The target was a TRASH domain-containing protein from Chloroflexota, and the sequence used may represent one domain of it.

Target sequence: MSSQFDRIFEIAEKNEIDPVCGMSVNPDQPSGGSHLHQGTIYYFCANSCRIKFSESPVYFLENFGKHGH

The site comprised a helix near the target's N-terminus and neighboring strands and loops, with both nonpolar and polar side chains. The binder was a helical miniprotein of 94 residues.

Starting binder sequence: SLKKLLIAAEFVEEIFEEYKDFLGDDAREFVEEVKELLEELAEKLSEKDFRRFVRAVKKQLRRIKRKNRKNKKRFKKAAKKYFKELRDAIKEAQ

A model of the two together, with the target as the first chain:
């Protein structure tokens, strides 16, 4: 569809990925805030995602890799 | 096409005014690099996608400045890397 430009916009926007739900998040204004885990800051689309991550960060990081197929 | 060139010109002027105090003598070279990116994409993108691209660049440059507020050499290095990544992606989209 617009796949030839998708990489240009990925680079231009440089959004982060919510490790709980997989959604794209603007790190300047993350709707769900941010959370520091072992020296890395993660960003969230919703407060519920941030709370879930803070309670079980290892689970979501392990499943984030499997979820991001 | 004329609309995209007007959008680019307004953005280039906005970027110069926003960054001239921070960058001093380097501001014109910085703005020229932004202008070259926009002119190249103006020929390739729809007006909608071009407006989206301009908005994205504006936001990302502000992020880079915030991270490097007290070190303009670091800002310039990060911005130059960002522009190079964009130029490479534009070439690959041919």
């Amino acid at each position: 569809m617009s796949s030839q430009f998708d990489r240009i916009f990925e680079i231009a926007e440089k959004n982060e990925i919510d490790p709980v739900c997989g959604m794209s998040v603007n790190p300047d204004q993350p709707s769900g805030g941010s959370h520091l885990h072992q020296g890395t800051i993660y960003y969230f689309c919703a407060n519920s995602c941030r709370i879930k991550f803070s309670e079980s960060p290892v689970y979501f990081l392990e499943n984030f890799g499997k979820h991001g197929h | 096409s004329l609309k995209k060139l007007l959008i680019a010109a307004e953005f280039v002027e906005e970027i110069f005014e926003e960054y001239k105090d921070f960058l001093g003598d380097d501001a014109r070279e910085f703005v020229e690099e932004v202008k070259e990116l926009l002119e190249e994409l103006a020929e390739k993108l729809s007006e909608k996608d071009f407006r989206r691209f301009v908005r994205a660049v504006k936001k990302q440059l502000r992020r880079i400045k915030r991270k490097n507020r007290k070190n303009k050499k670091r800002f310039k290095k990060a911005a130059k890397k960002y522009f190079k990544e964009l130029r490479d992606a534009i070439k690959e989209a041919q």

All structures and effects on binding described here were computed, and none has been tested by experiment. Each variant was built on and compared with the baseline, the best design up to that point. The first baseline was the starting design, which could not be placed reliably on the target.

## Variant 1: positions 53 and 86

F to Y at position 53, with L to I at position 86, was predicted to diminish binding. The edits added a hydroxyl in binder helix 3 and a branch near the backbone in helix 4. Neither design had a dependable placement, so contacts could not explain the decline.

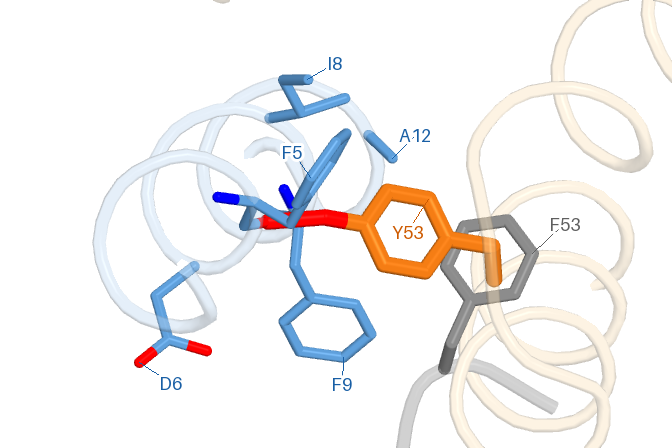
F to Y at position 53 near target F5, I8, F9 and A12, with the old side chain gray, the new one orange and target residues blue. Here and below, any dashes link polar atoms that lie close in one sampled model; the text follows the consensus of the predictions, so the two can differ.

## Variant 2: positions 52 and 86

With R to S at position 52 and L to F at position 86, predicted affinity fell. The binder lost a positive charge and gained an aromatic ring, and its position on the target stayed uncertain.

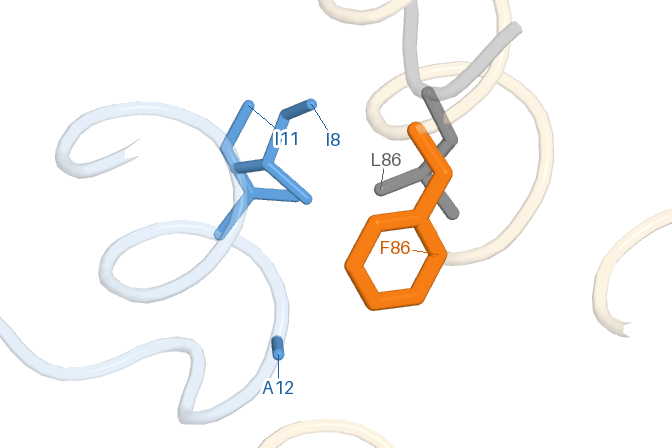
L to F at position 86, beside target I8, I11 and A12.

## Variant 3: positions 86 and 89

L to F at position 86, paired with A to R at position 89, also gave lower predicted affinity. Both edits enlarged side chains in helix 4, but without a reliable complex, crowding was only a conjecture.

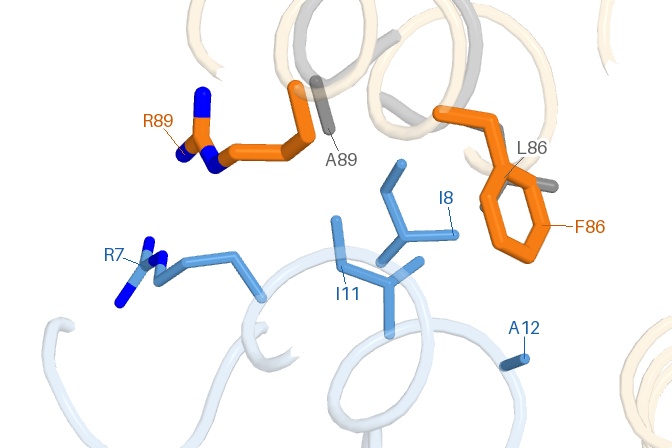
L to F at position 86 and A to R at position 89, with target R7, I8, I11 and A12.

## Variant 4: positions 56 and 82

A to T at position 56 and Y to T at position 82 left predicted affinity about unchanged. The binding mode remained unresolved, so this said little about either position. The starting design stayed the baseline.

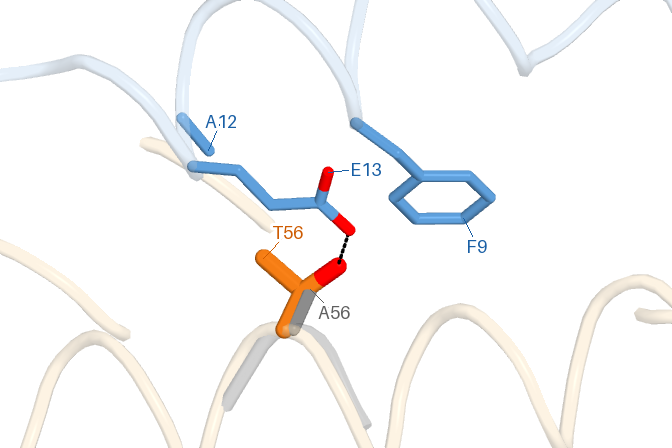
A to T at position 56, near target F9, A12 and E13.

## Variant 5: positions 52 and 66

Combining R to W at position 52 with R to Y at position 66 was predicted to be damaging. Aromatic rings replaced two positive charges in helix 3, and no trustworthy interface emerged to show why that mattered.

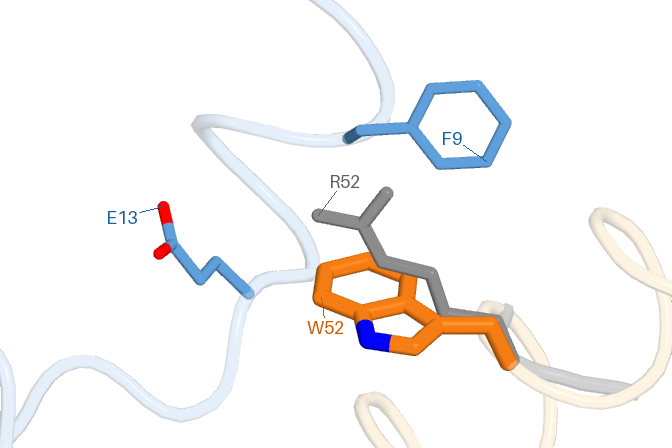
R to W at position 52, with target F9 and E13.

## Variant 6: positions 63 and 82

Predicted affinity fell with R to H at position 63 and Y to E at position 82. Both edits made the binder's net charge less positive, although there were still no reliable contacts to interpret.

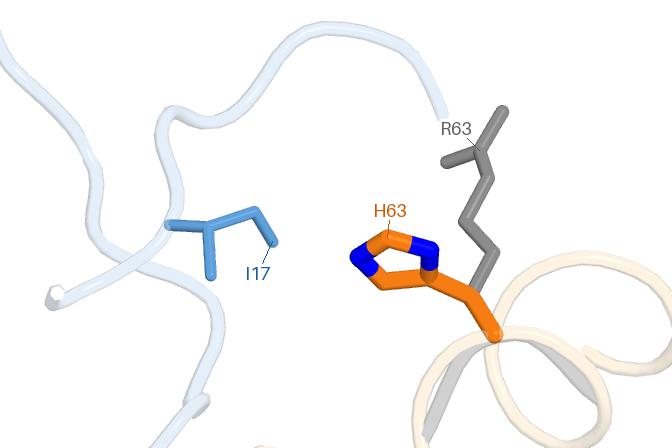
R to H at position 63, beside target I17.

## Variant 7: positions 45 and 53

L to I at position 45, together with F to Q at position 53, was predicted to diminish binding. A loop side chain changed shape and an aromatic residue became polar. This variant also lacked a clear placement and was discarded.

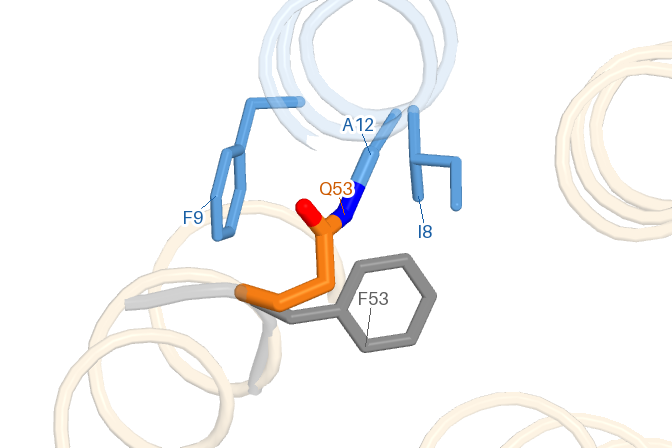
F to Q at position 53, near target I8, F9 and A12.

## Variant 8: positions 25 and 45

D to E at position 25 and L to M at position 45 were predicted to boost binding. The binder now took a defined position, with its M45 against target F5 and F9, while its E25 made no consistent contact. Methionine is flexible and fits well against aromatic rings, making it the likelier contributor, though the edits were not separated. Both entered the baseline.

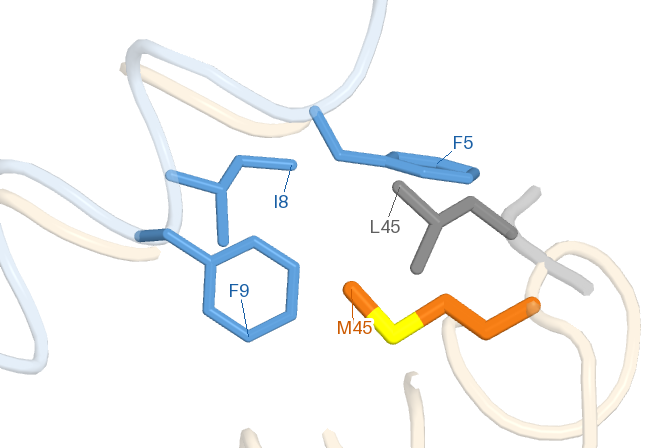
L to M at position 45, with target F5, I8 and F9.

## Variant 9: positions 74 and 82

For R to K at position 74 with Y to D at position 82, predicted affinity was lower. Binder R74 had touched target C21 and hydrogen-bonded to the backbone of V20 and C21. Binder Y82 had covered target I11 and A12 and bonded to the A12 backbone. The variant had no reliable placement, perhaps because lysine offers fewer hydrogen-bond donors and aspartate cannot replace a ring on a nonpolar surface.

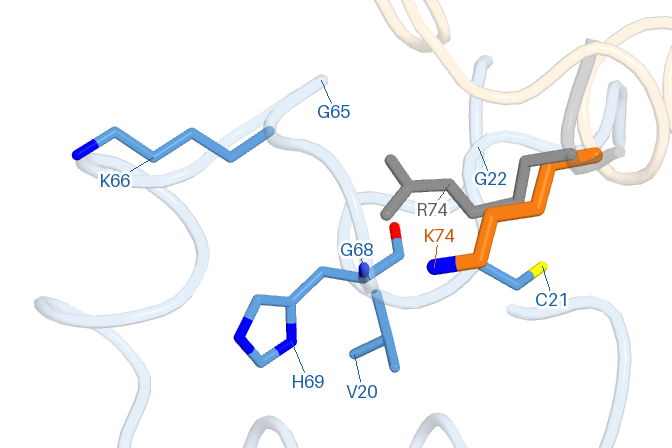
R to K at position 74, overlaid on the earlier pose near target V20, C21 and G22.

## Variant 10: positions 44 and 60

K to F at position 44, combined with Q to R at position 60, was predicted to be damaging. Binder K44 had rested on target F5, and binder Q60 had only grazed target A12, N15, I17 and S24. The placement became uncertain, which these modest contacts did not explain.

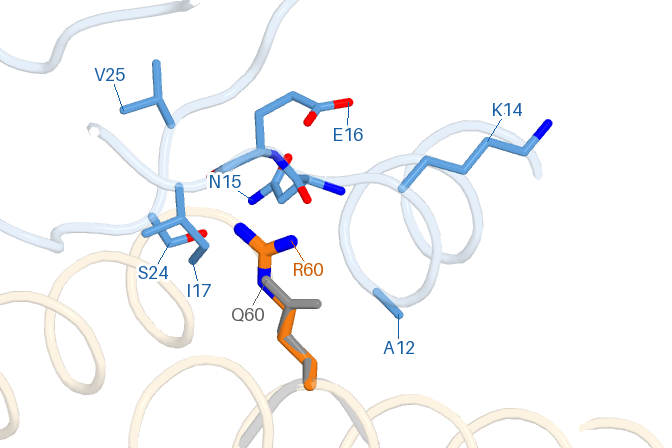
Q to R at position 60, overlaid on the earlier pose with target A12, K14, N15, E16 and I17.

## Variant 11: positions 44 and 45

When K to F at position 44 accompanied M to L at position 45, predicted affinity fell. The old side chains had both met target F5, with methionine also reaching F9. Restoring leucine coincided with loss of the defined pose, consistent with a role for methionine, but the phenylalanine could also have been responsible.

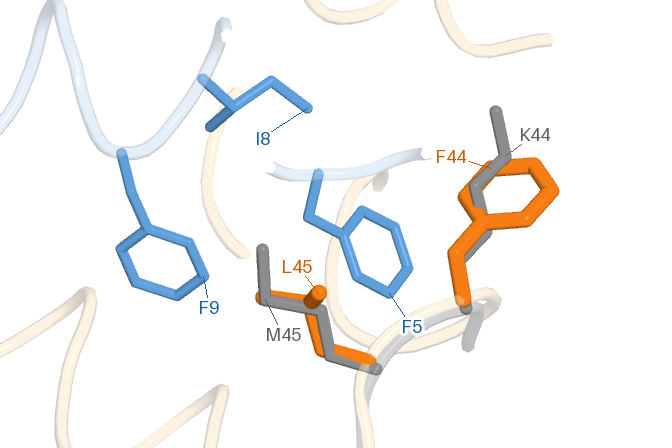
M to L at position 45 and K to F at position 44, overlaid near target F5, I8 and F9.

## Variant 12: positions 45 and 56

M to I at position 45 and A to I at position 56 were predicted to diminish binding. The variant could not be docked with confidence. Isoleucine may have fitted target F5 and F9 less well than methionine, or been too bulky where binder A56 had lain against target A12 and E13.

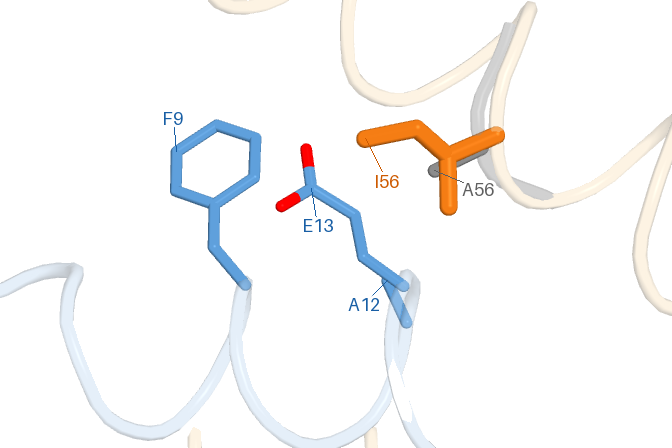
A to I at position 56, overlaid beside target F9, A12 and E13.

## Variant 13: positions 53 and 85

With F to H at position 53 and E to I at position 85, predicted affinity fell sharply. Binder F53 had nestled among target I8, F9 and A12, and binder E85 had touched target I11. No dependable interface remained. A smaller, polar ring plausibly suited the hydrophobic patch poorly, though the isoleucine may have contributed.

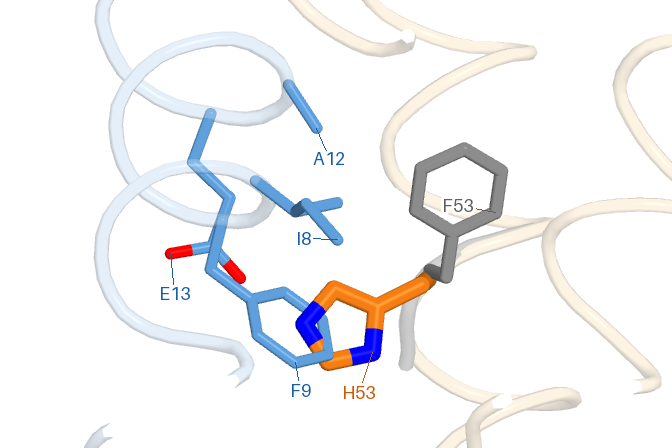
F to H at position 53, overlaid with target I8, F9, A12 and E13.

## Variant 14: positions 60 and 68

Q to R at position 60, joined by N to Y at position 68, raised predicted affinity greatly. Where glutamine had made only glancing contacts, binder R60 formed a salt bridge with target E16 and lay against K14, despite their like charges. Binder N68 had brushed target G22 and G65, whereas Y68 rested on T40.

The pose also shifted. Binder R63 gained hydrogen bonds to target N15 and N26 and contact with P27, while binder A56 left target E13. Because the arginine edit had been part of an unfavorable pair in variant 10, its value probably depended on its partner or the new pose. Both edits were carried forward.

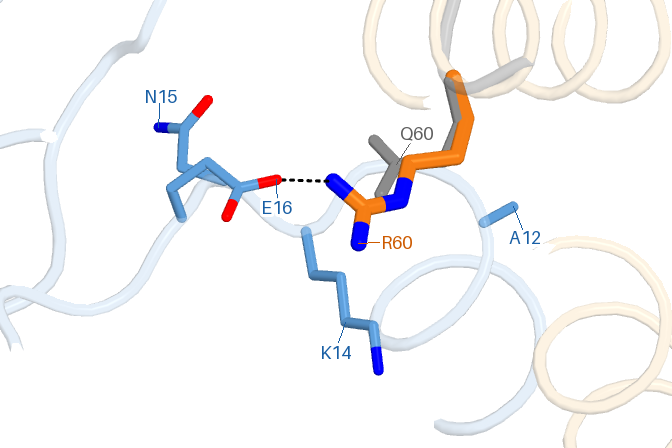
Q to R at position 60, with the old binder overlaid on the new pose near target A12, K14, N15 and E16.

## Variant 15: positions 70 and 90

K to L at position 70 and I to L at position 90 were predicted to be tolerated, with little net change. Binder K70 had skimmed target G39, while L70 settled against both L36 and G39. Position 90 kept its contact with target I8, which binder L86 now also reached. The added nonpolar contact brought no clear predicted gain, and the baseline was retained.

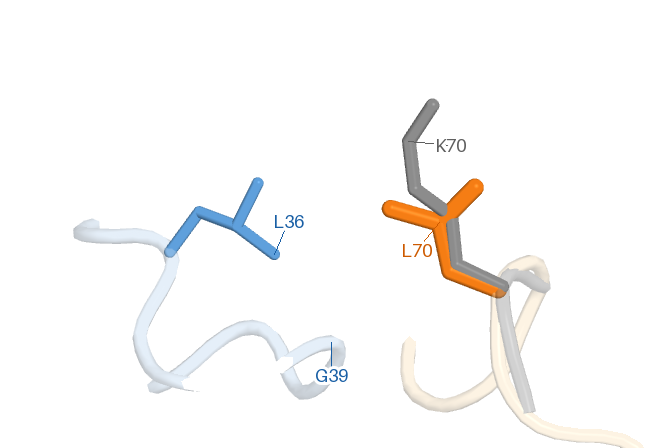
K to L at position 70, beside target L36 and G39.

## Variant 16: positions 52 and 66

R to W at position 52, with R to E at position 66, was predicted to diminish binding severely. Binder R52 had leaned on target F9 and formed a salt bridge with E13. Binder R66 had paired with target D28 and hydrogen-bonded to Y43 and the P27 backbone. The defined pose disappeared, plausibly because neither replacement could form those salt bridges and glutamate would repel target D28.

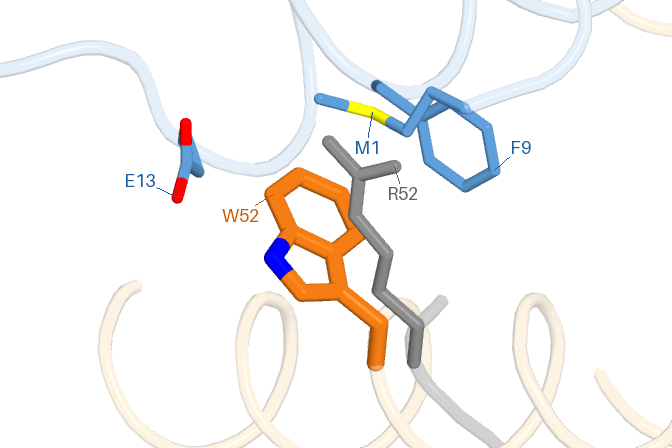
R to W at position 52, with target M1, F9 and E13.

## Variant 17: positions 15 and 44

I to L at position 15 and K to F at position 44 were predicted to be advantageous. Position 15 had no persistent target contact before or after. Binder F44 took over lysine's contact with target F5, and binder R69 gained contacts with target L36 and I41. Aromatic packing may have helped, but the phenylalanine had also appeared in unfavorable variants 10 and 11, so any benefit seemed to depend on context. Both edits joined the baseline.

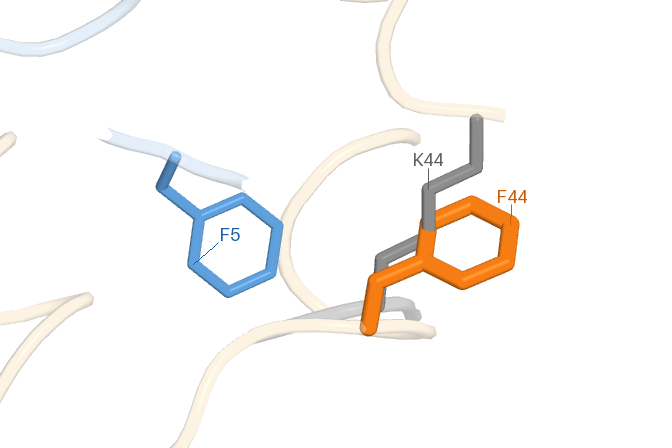
K to F at position 44, next to target F5.

## Variant 18: positions 41 and 71

Predicted affinity was much lower after L to M at position 41 and N to S at position 71. Position 41 still made only marginal contact with target I8, and position 71 had no stable contact in either design. Binder D49 lost target F9, while binder A56 and K70 gained target E13 and G39, respectively. These small changes did not account for so large a drop.

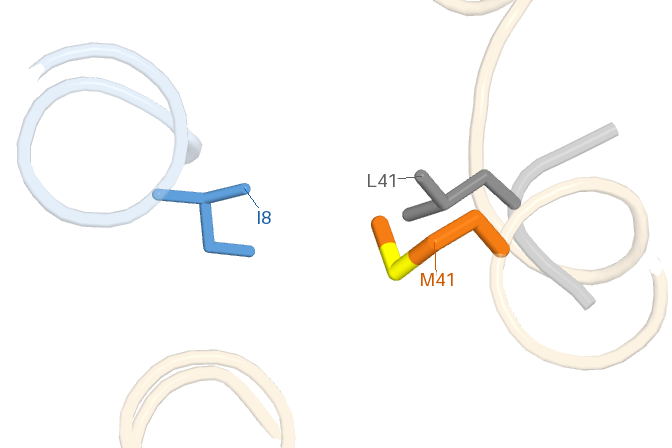
L to M at position 41, near target I8.

## Overall design and interface preferences

Variant 17 was the best design, with a confidently modeled interface and far higher predicted affinity than the start. It carried L15, E25, F44, M45, R60 and Y68 in place of the original residues.

Final binder sequence: SLKKLLIAAEFVEELFEEYKDFLGEDAREFVEEVKELLEELAEFMSEKDFRRFVRAVKKRLRRIKRKYRKNKKRFKKAAKKYFKELRDAIKEAQ

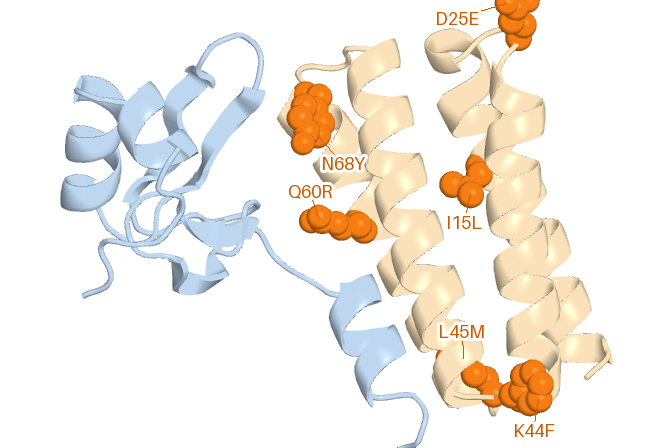
The final complex, with the target pale blue, the binder pale orange and side chains that differ from the start as orange spheres.

Because edits came in pairs, preferences at single positions were inferences. The predictions favored nonpolar coverage of the target's N-terminal region: aromatic F44 on target F5, flexible M45 on F5 and F9, aromatic F53 among I8, F9 and A12, and small A56 on A12. From helix 4, binder Y82 and L86 covered target I11 and A12, while A89 and I90 met target I8.

Around this patch, the predictions favored long, positive side chains. Binder R52 paired with target E13, R60 and K67 with E16, and R63 and R66 with D28. The charges were reversed where binder E92 met target R7. Farther along, binder K67 hydrogen-bonded to the target's I41 backbone, Y68 and R74 engaged target T40, and R69 lay on target L36 and I41.

The predictions argued against polar replacements for binder F53, an acid at position 82, branched residues in place of M45, and loss of the arginines facing target E13 and D28. They also gave reason to avoid assuming that conservative edits at the edge of the interface are harmless.